# Reading the interface of a minibinder against a C39 peptidase

The starting design is a 63-residue minibinder with three helices and a tail, set against a peptidase C39 domain-containing protein from an Anaerolineae bacterium. Every structure and binding effect described here comes from computation, not measurement.

Target sequence: MPDLLLPVRHLHQTSEASCLAACARTVLTYADDSRSEKALMALLDVDPAFGAPASRLLRLSRWGYQVDYDSFSLPLLRASLVRNIPPIVLIKTGFLTYWTENAAHACVLVGLDETSAFVNDPWLSSGPQAISLVEFMAAWAEMDYLAAMIYRVS

Starting design: MSEKAKKALEEQKKLAKDWIKFGGSSEDLMKKLEEVVEKYNLSEEEIKEVWKALHPSFFGIKQ

Computed backbone of the complex, before any changes:
């Protein structure tokens, strides 16, 4: 059993370029703000050829969110989960046993224990997906430990 | 893939990662990617090979 596991509903991405939008939708839905993936794709200005840079998550400030987007550490990811804020993490999928391709990708981290990370990967039809912590750290390192923590300031 | 195409791909992967991290317009990104193609004088076939290998460096779209 994971030491930290947040009850985040899994949402499947609707297109190959929409992983960031699906992750943002997942996090907002967890914060009781139900928006469509299409609305998030529009906010992020998703390009069919390139997707969207993850820094465009900062546009969620237009909807009243604070976004902390940077390179993080595993203790900071753990701290975010303790605060009930599931981070969006950037990974390279080639280190993950359930992927066949090595692509830049976004997932929602929903749990951690000493051996595993648990993600809602919007590529999959269901979640959470367990990833060994060794594989997760390698995949995350390839994307410079980039993550986003999205929350309302109240 | 040729050695010059491999070097071009390495430079374009850095550009892709920087774009994902820091943002900017897709038009500015395309211009920078094209400048690398010109720098290495890539053939049409080399351009196609490099793009196919580069594309997974962006969120989402499979070839």
């Amino acid at each position: 059993m994971p030491d930290l596991l947040l009850p985040v509903r899994h949402l499947h991405q609707t297109s190959e370029a929409s992983c960031l939008a699906a992750c943002a939708r997942t996090v907002l839905t967890y914060a009781d703000d139900s928006r469509s993936e299409k609305a998030l794709m529009a906010l992020l200005d998703v390009d069919p050829a390139f997707g969207a840079p993850a820094s465009r998550l900062l546009r969620l400030s237009r909807w009243g969110y604070q976004v902390d987007y940077d390179s993080f550490s595993l203790p900071l990811l753990r701290a975010s989960l303790v605060r009930n804020i599931p981070p969006i993490v950037l990974i390279k999928t080639g280190f993950l046993t359930y992927w066949t391709e090595n692509a830049a990708h976004a997932c929602v981290l929903v749990g951690l224990d000493e051996t595993s990370a648990f993600v809602n990967d919007p590529w999959l039809s269901s979640g959470p997906q367990a990833i060994s912590l060794v594989e997760f750290m390698a995949a995350w390192a390839e994307m410079d430990y980039l993550a986003a923590m999205i929350y309302r300031v109240s | 893939m040729s050695e010059k195409a491999k070097k071009a791909l390495e430079e374009q992967k850095k550009l892709a990662k920087d774009w994902i991290k820091f943002g900017g317009s897709s038009e500015d990104l395309m211009k920078k990617l094209e400048e690398v193609v010109e720098k290495y004088n890539l053939s049409e076939e080399e351009i196609k090979e490099v793009w196919k290998a580069l594309h997974p460096s962006f969120f989402g779209i499979k070839q």

The binder's Trp19, Leu29, Met30, Leu33, Trp51 and Phe58 gather around Phe50, on a target loop. Binder residues 20 to 24 make backbone hydrogen bonds to the target, Lys17 forms a salt bridge with the target's Asp144, and the tail lies against the target's Ala104 and His105. Each variant is made from the best design so far, called the parent, and compared with it.

## Phe59Leu

Phe59, in the binder's tail, rests against the target's Cys19, Ala54, Leu90, Ala104 and His105. What happens when leucine replaces it?

The variant ranks higher and becomes the parent. Leu59 keeps most of these neighbours, trading the target's Cys19 for its Leu20. A smaller, more flexible side chain may fit this largely nonpolar pocket more comfortably.

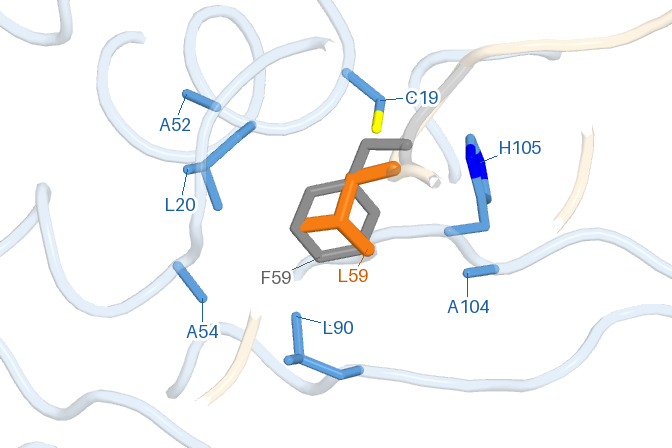
Phe59Leu, with the old side chain gray, the new one orange, and target residues including Cys19, Leu20 and His105 blue. Here and below, any dashes link polar atoms that lie close in one sampled model; some don't hold up in repeat predictions, and the text doesn't count them.

## Ile20Leu

In the binder's first helix, Ile20 touches the target's Met143 and makes backbone hydrogen bonds to its Ala54 and Tyr69. How does the isomer leucine compare?

Computed binding goes down. The leucine adds contact with the target's Pro53, but the bond to Ala54 disappears. Moving the side chain's branch point probably nudges the backbone out of line.

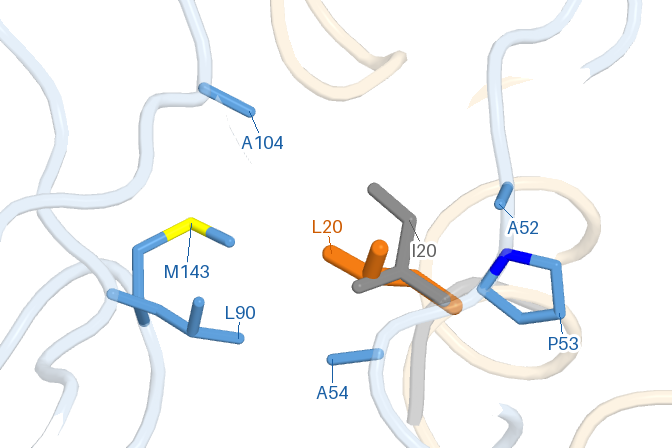
Ile20Leu beside the target's Pro53, Ala54 and Met143.

## Ile20Val and Leu59Phe

The binder's Ile20, next to the target's Met143, shrinks to valine, while Leu59 reverts to phenylalanine in the pocket by the target's Leu90. What is the net effect?

The ranking hardly moves, and the parent stays. Val20, branched like isoleucine, keeps the bond to the target's Ala54 but leaves its Tyr69 and Met143, while Phe59 now reaches Met143. The swaps may offset each other, though their effects cannot be separated here.

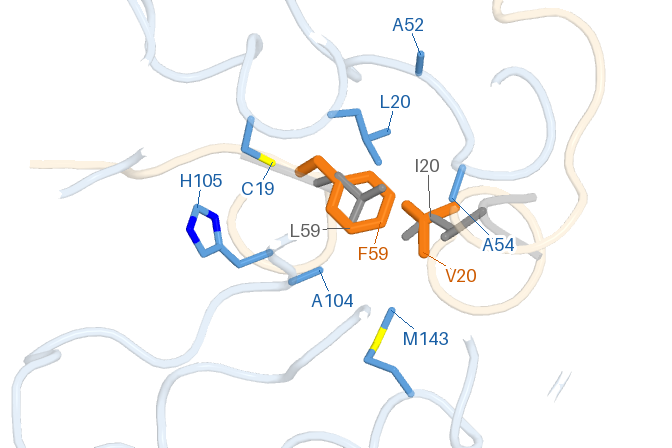
Ile20Val and Leu59Phe among the target's Cys19, Ala54, His105 and Met143.

## Leu33Tyr and Leu59Val

Leu33, in the binder's second helix, leans on the target's Phe50, and Leu59 sits by the target's Leu20 and Leu90. What comes of tyrosine at the first position and valine at the second?

This variant ranks far lower and has no reliable bound arrangement. Tyrosine could crowd Phe50 and valine could underfill the pocket, but the pair does not reveal which matters.

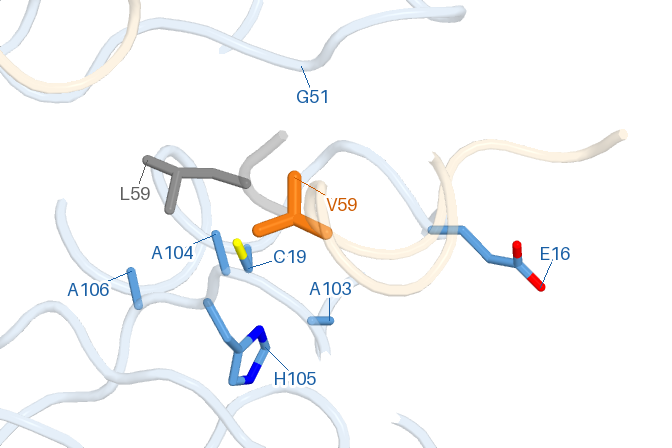
Leu59Val with the target's Cys19, Ala104 and His105.

## Leu59Arg

The binder's Leu59 contacts the target's Leu20, Ala54, Leu90, Ala104 and His105. How does a long, positively charged arginine fare there?

The swap is predicted to be very harmful. The binder can no longer be placed with confidence, so its new contacts are unknown. Burying a charge among mostly nonpolar neighbours is a likely cost.

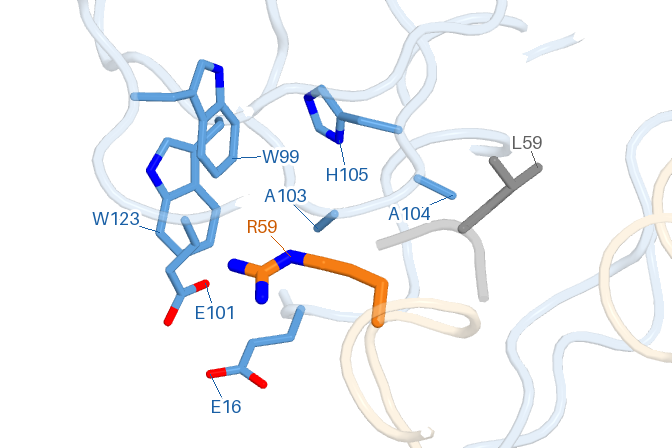
Leu59Arg laid onto the parent's pose, near the target's Glu16, Trp99, Glu101 and His105.

## Lys21Ser

Lys21, late in the binder's first helix, lies against the target's Leu146 and bonds through its backbone to the target's Tyr69. What follows from shortening it to serine?

Computed binding drops sharply, and no dependable complex emerges. Serine is probably too short to cover Leu146 as lysine's carbon chain does. It also favors helices less and removes a positive charge near the target's Asp144.

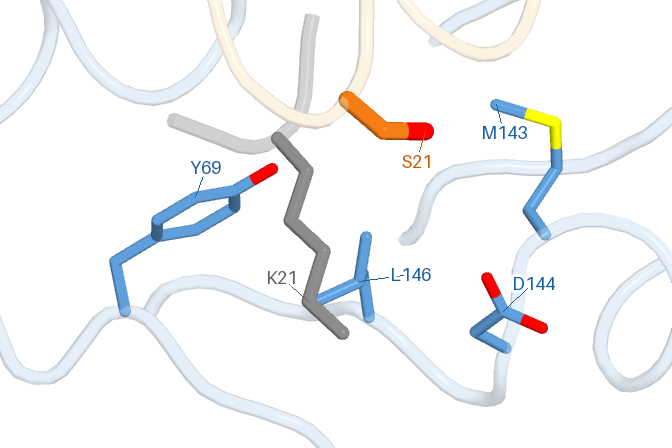
Lys21Ser near the target's Tyr69, Asp144 and Leu146.

## Ser25Val

Ser25, in the loop after the binder's first helix, only grazes the target's Arg56. Does valine make a difference?

The variant ranks far below the parent, with its position on the target uncertain. So faint a contact does not explain this. Serine may instead support the binder's own fold by capping the second helix, which valine cannot do.

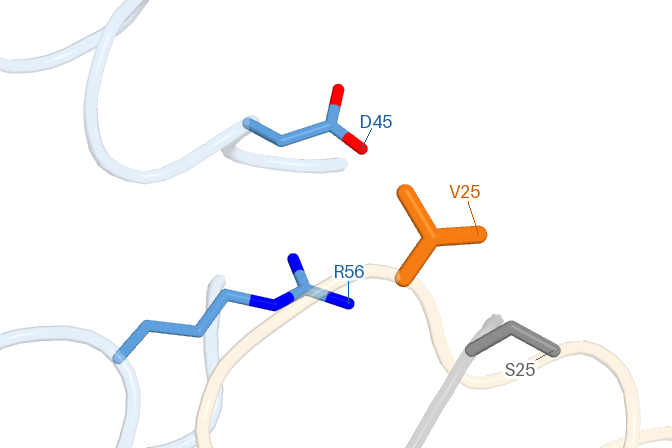
Ser25Val overlaid on the parent's pose, beside the target's Asp45 and Arg56.

## Gly60Val

Gly60, in the binder's tail, shares a backbone hydrogen bond with the target's Ala104. What does giving it a valine side chain do?

The modelled interaction gets stronger, and this variant is the new parent. Val60 gives up that bond but touches the target's Glu16, Ala17 and Phe50, while the binder's Ile61 gains a backbone bond to Glu16. Valine seems to fill space that glycine leaves empty.

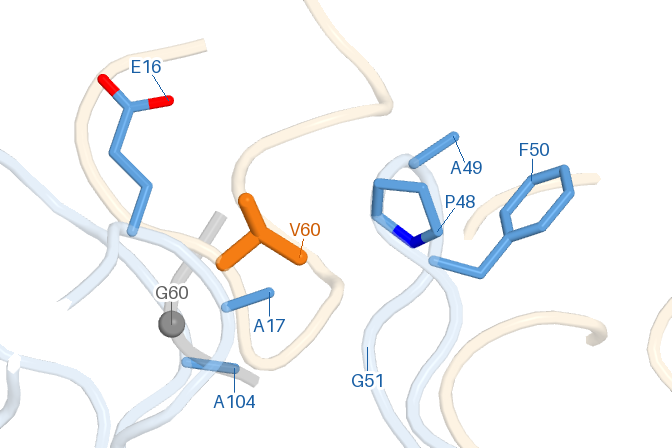
Gly60Val among the target's Glu16, Ala17, Phe50 and Ala104.

## Gly23Lys

Just past the binder's first helix, the backbone of Gly23 hydrogen-bonds to the target's Ser55. How does lysine do in its place?

It ranks much lower. Lys23 loses the bond and merely brushes the target's Pro53 and Ser55. The turn probably needs a backbone shape that glycine adopts more easily than other residues.

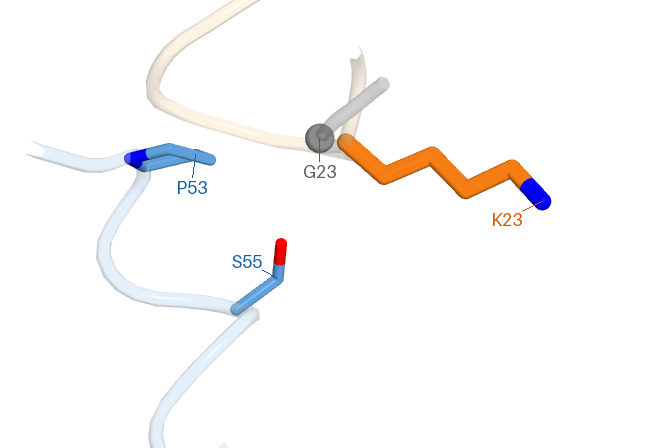
Gly23Lys next to the target's Pro53 and Ser55.

## Leu59Phe

With Val60 beside it, the binder's Leu59 meets the target's Leu20, Leu90, Ala104 and His105. What does phenylalanine do in this setting?

The modelled interaction gets weaker. The ring reaches the target's Cys19, Ala54 and Met143 but loses its Leu20, and the salt bridge to the target's Asp144 passes from the binder's Lys17 to Lys21. The extra bulk may shift the first helix, so touching more residues need not mean fitting better.

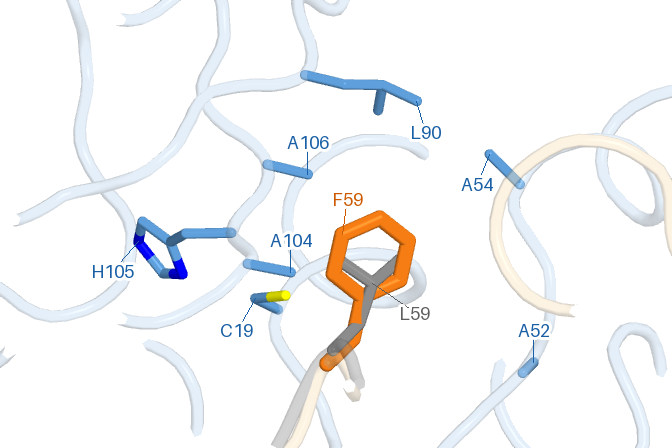
Leu59Phe surrounded by the target's Cys19, Ala54, Leu90 and His105.

## Leu29Ile and His55Gln

Leu29, in the binder's second helix, touches the target's Phe50, and His55, in the third, hydrogen-bonds to the backbone of the target's Ala49. What if they become isoleucine and glutamine?

Computed binding goes up, and both swaps pass into the parent. Ile29 stays on Phe50, while Gln55 has no lasting partner on the target. Elsewhere, the binder's Lys21 gains a salt bridge to the target's Asp144, and the binder's Ser26 settles against the target's Asp47. A subtle reseating may be responsible, but neither swap can be credited alone.

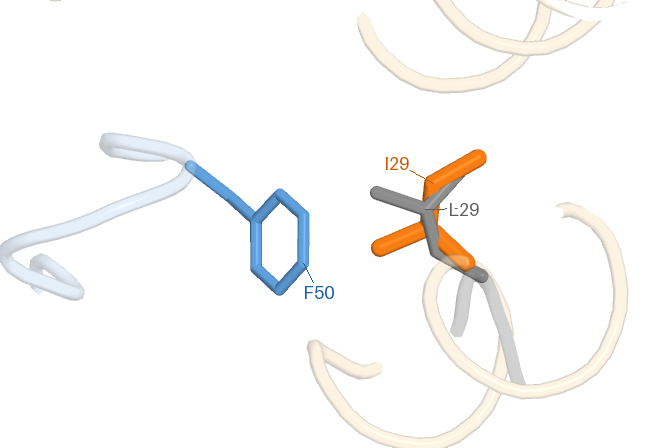
Leu29Ile against the target's Phe50.

## Met30Glu and Phe58Tyr

The binder's Met30, in the second helix, and Phe58, in the tail, both flank the target's Phe50. How do glutamate at 30 and tyrosine at 58 compare?

Together they are predicted to be harmful. Both still touch Phe50, but the binder's Ile20 parts from the target's Met143, and its Lys21 loses the salt bridge. Added polarity may suit this nonpolar cluster poorly, though either swap could be the cause.

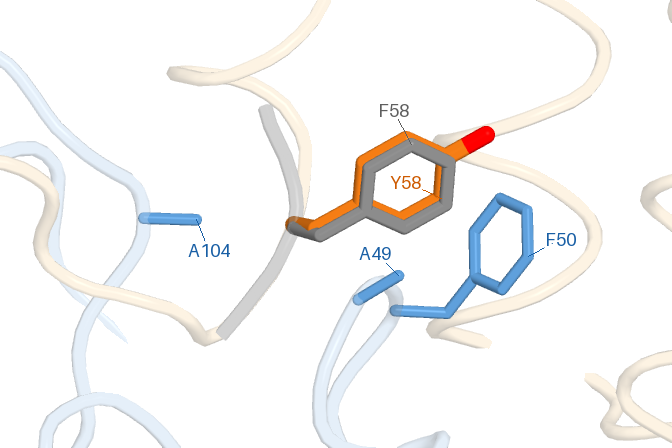
Phe58Tyr near the target's Ala49, Phe50 and Ala104.

## Phe22Leu

Phe22 ends the binder's first helix and makes only glancing contact with the target's Ser55. What happens with leucine?

The swap is predicted to be harmless, but brings no clear gain and is not kept. Leu22 skims Ser55 just as lightly, suggesting that the aromatic ring contributes little to the interface.

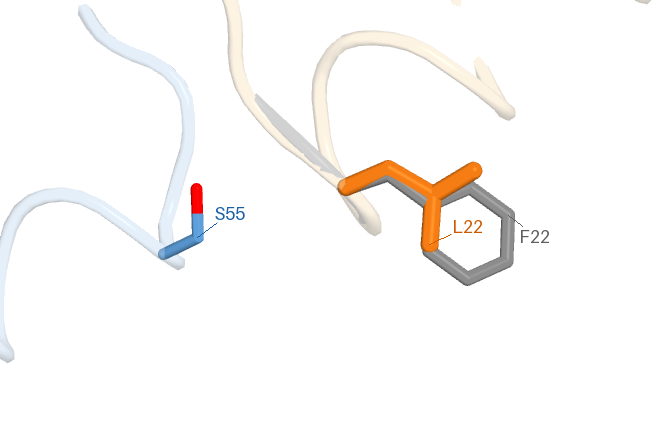
Phe22Leu beside the target's Ser55.

## Gln63Met

Gln63, at the binder's C-terminus, lies on the target's Trp123. Does the less polar methionine change the picture?

Computed binding stays about level, so the parent keeps glutamine. Met63 rests on the same tryptophan. A chain end may be too mobile for the difference in polarity to count.

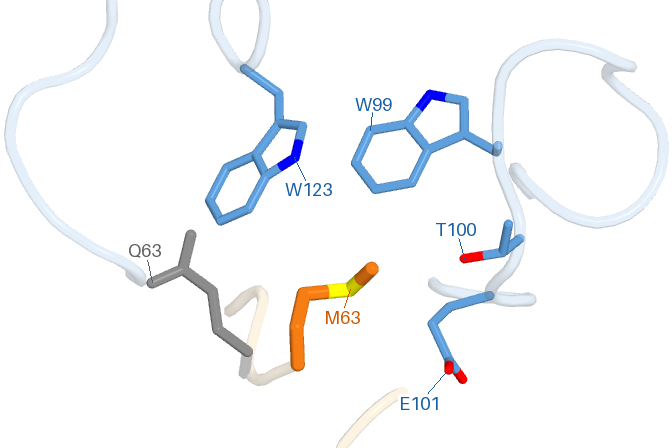
Gln63Met by the target's Trp99, Glu101 and Trp123.

## Ser26Thr and Leu59Glu

Ser26 begins the binder's second helix against the target's Asp47, and Leu59 now contacts the target's Cys19, Leu20, Ala104 and His105. Where does a variant with threonine at 26 and glutamate at 59 rank?

It ranks far lower. Thr26 moves to the target's Phe50, and Glu59 retains only Cys19 and Ala104. The binder's Gly23 also loses its bond to the target's Ser55. A charge in the nonpolar pocket is a plausible cause, although threonine may contribute.

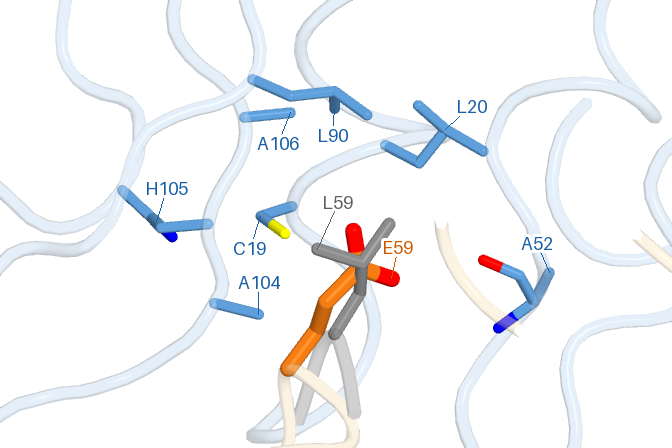
Leu59Glu among the target's Cys19, Leu20, Ala104 and His105.

## Phe58Trp

The ring of the binder's Phe58 sits against the target's Phe50. What does the larger ring system of tryptophan bring?

The modelled interaction gets much weaker. Trp58 still meets Phe50, but the binder's Ile20 loses the target's Tyr69 and Met143, and the binder's Pro56 leaves the target's Ala103. The bigger side chain may lever other parts of the interface apart.

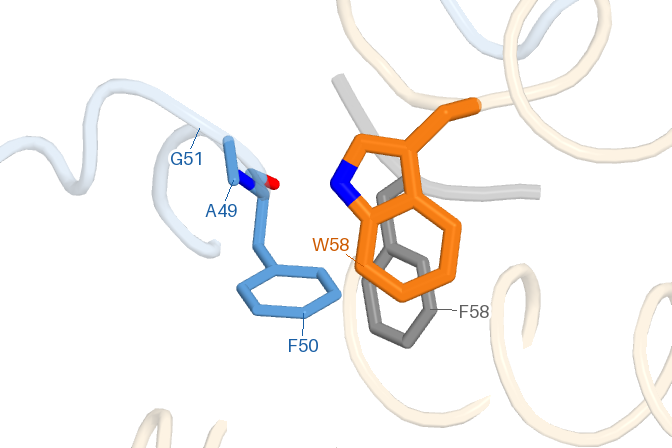
Phe58Trp alongside the target's Ala49, Phe50 and Gly51.

## Leu59Val

The binder's Leu59 reaches the target's Cys19, Leu20, Ala104 and His105. How does valine fare when it is the only swap?

Computed binding falls steeply. Val59 keeps the other neighbours but no longer reaches the target's Leu20, so it appears too short for the pocket. This swap may also have been enough to account for the earlier result with Leu33Tyr.

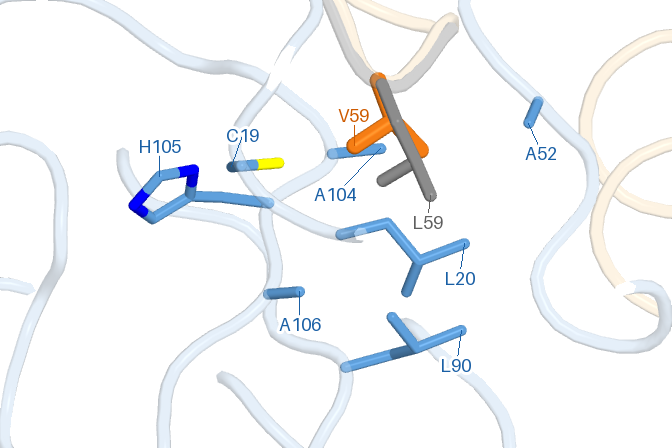
Leu59Val with the target's Cys19, Leu20, Leu90 and His105.

## Phe58Tyr

Tyrosine adds just a hydroxyl to the binder's Phe58, which borders the target's Phe50. What is its effect with the binder's Met30 left in place?

The variant ranks lower. Tyr58 stays on Phe50, but the binder again loses Ile20's contact with the target's Met143 and Lys21's salt bridge to the target's Asp144. Those losses therefore do not require Met30Glu. As with tryptophan, a larger and more polar ring seems to disturb how the binder sits.

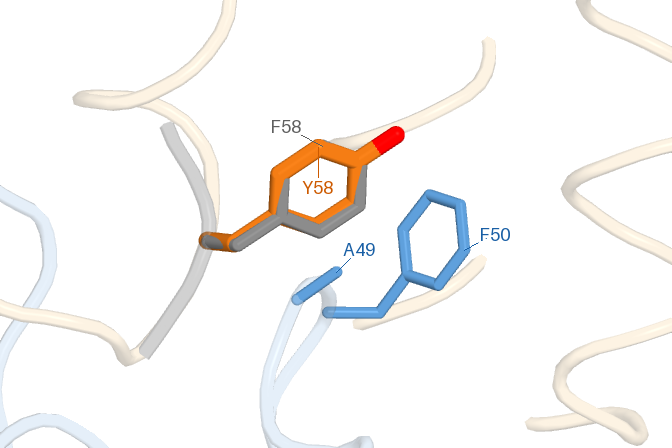
Phe58Tyr next to the target's Ala49 and Phe50.

## The best design and what the target wants

The best design carries Leu29Ile, His55Gln, Phe59Leu and Gly60Val. It ranks far higher than the start, and its interface is predicted with confidence.

Final design: MSEKAKKALEEQKKLAKDWIKFGGSSEDIMKKLEEVVEKYNLSEEEIKEVWKALQPSFLVIKQ

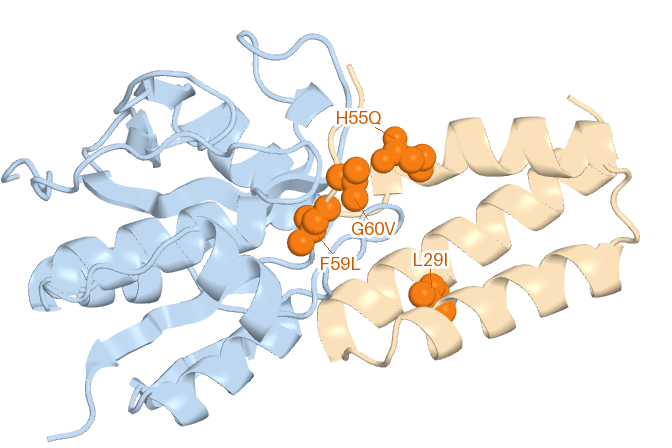
The whole final complex, with the target pale blue, the binder pale orange, and the side chains that differ from the start as orange spheres.

The predictions favor a nonpolar cradle for the target's Phe50, built from the binder's Trp19, Ile29, Met30, Leu33, Trp51, Phe58 and Val60. Position 58 does better with phenylalanine than with tyrosine or, especially, tryptophan, and position 60 does better with valine than with glycine. Ile29 and Gln55 are supported only as a pair.

In the pocket lined by the target's Cys19, Leu20, Ala104 and His105, they favor leucine at binder position 59. Phenylalanine seems too bulky and valine too short, and both variants with a charge there rank far lower.

Around the end of the binder's first helix, they favor keeping the backbone bonds to the target's Ala54, Ser55, Arg56 and Tyr69, with isoleucine rather than leucine at 20, glycine at 23 and serine at 25. The binder's Lys17 and Lys21 supply positive partners for the target's Asp144, while binder positions 22 and 63 tolerate the swaps tried. The changes to avoid, as modelled, are charging or underfilling the pocket, enlarging the ring at 58, trimming Lys21 to serine, and adding bulk to the turn that follows.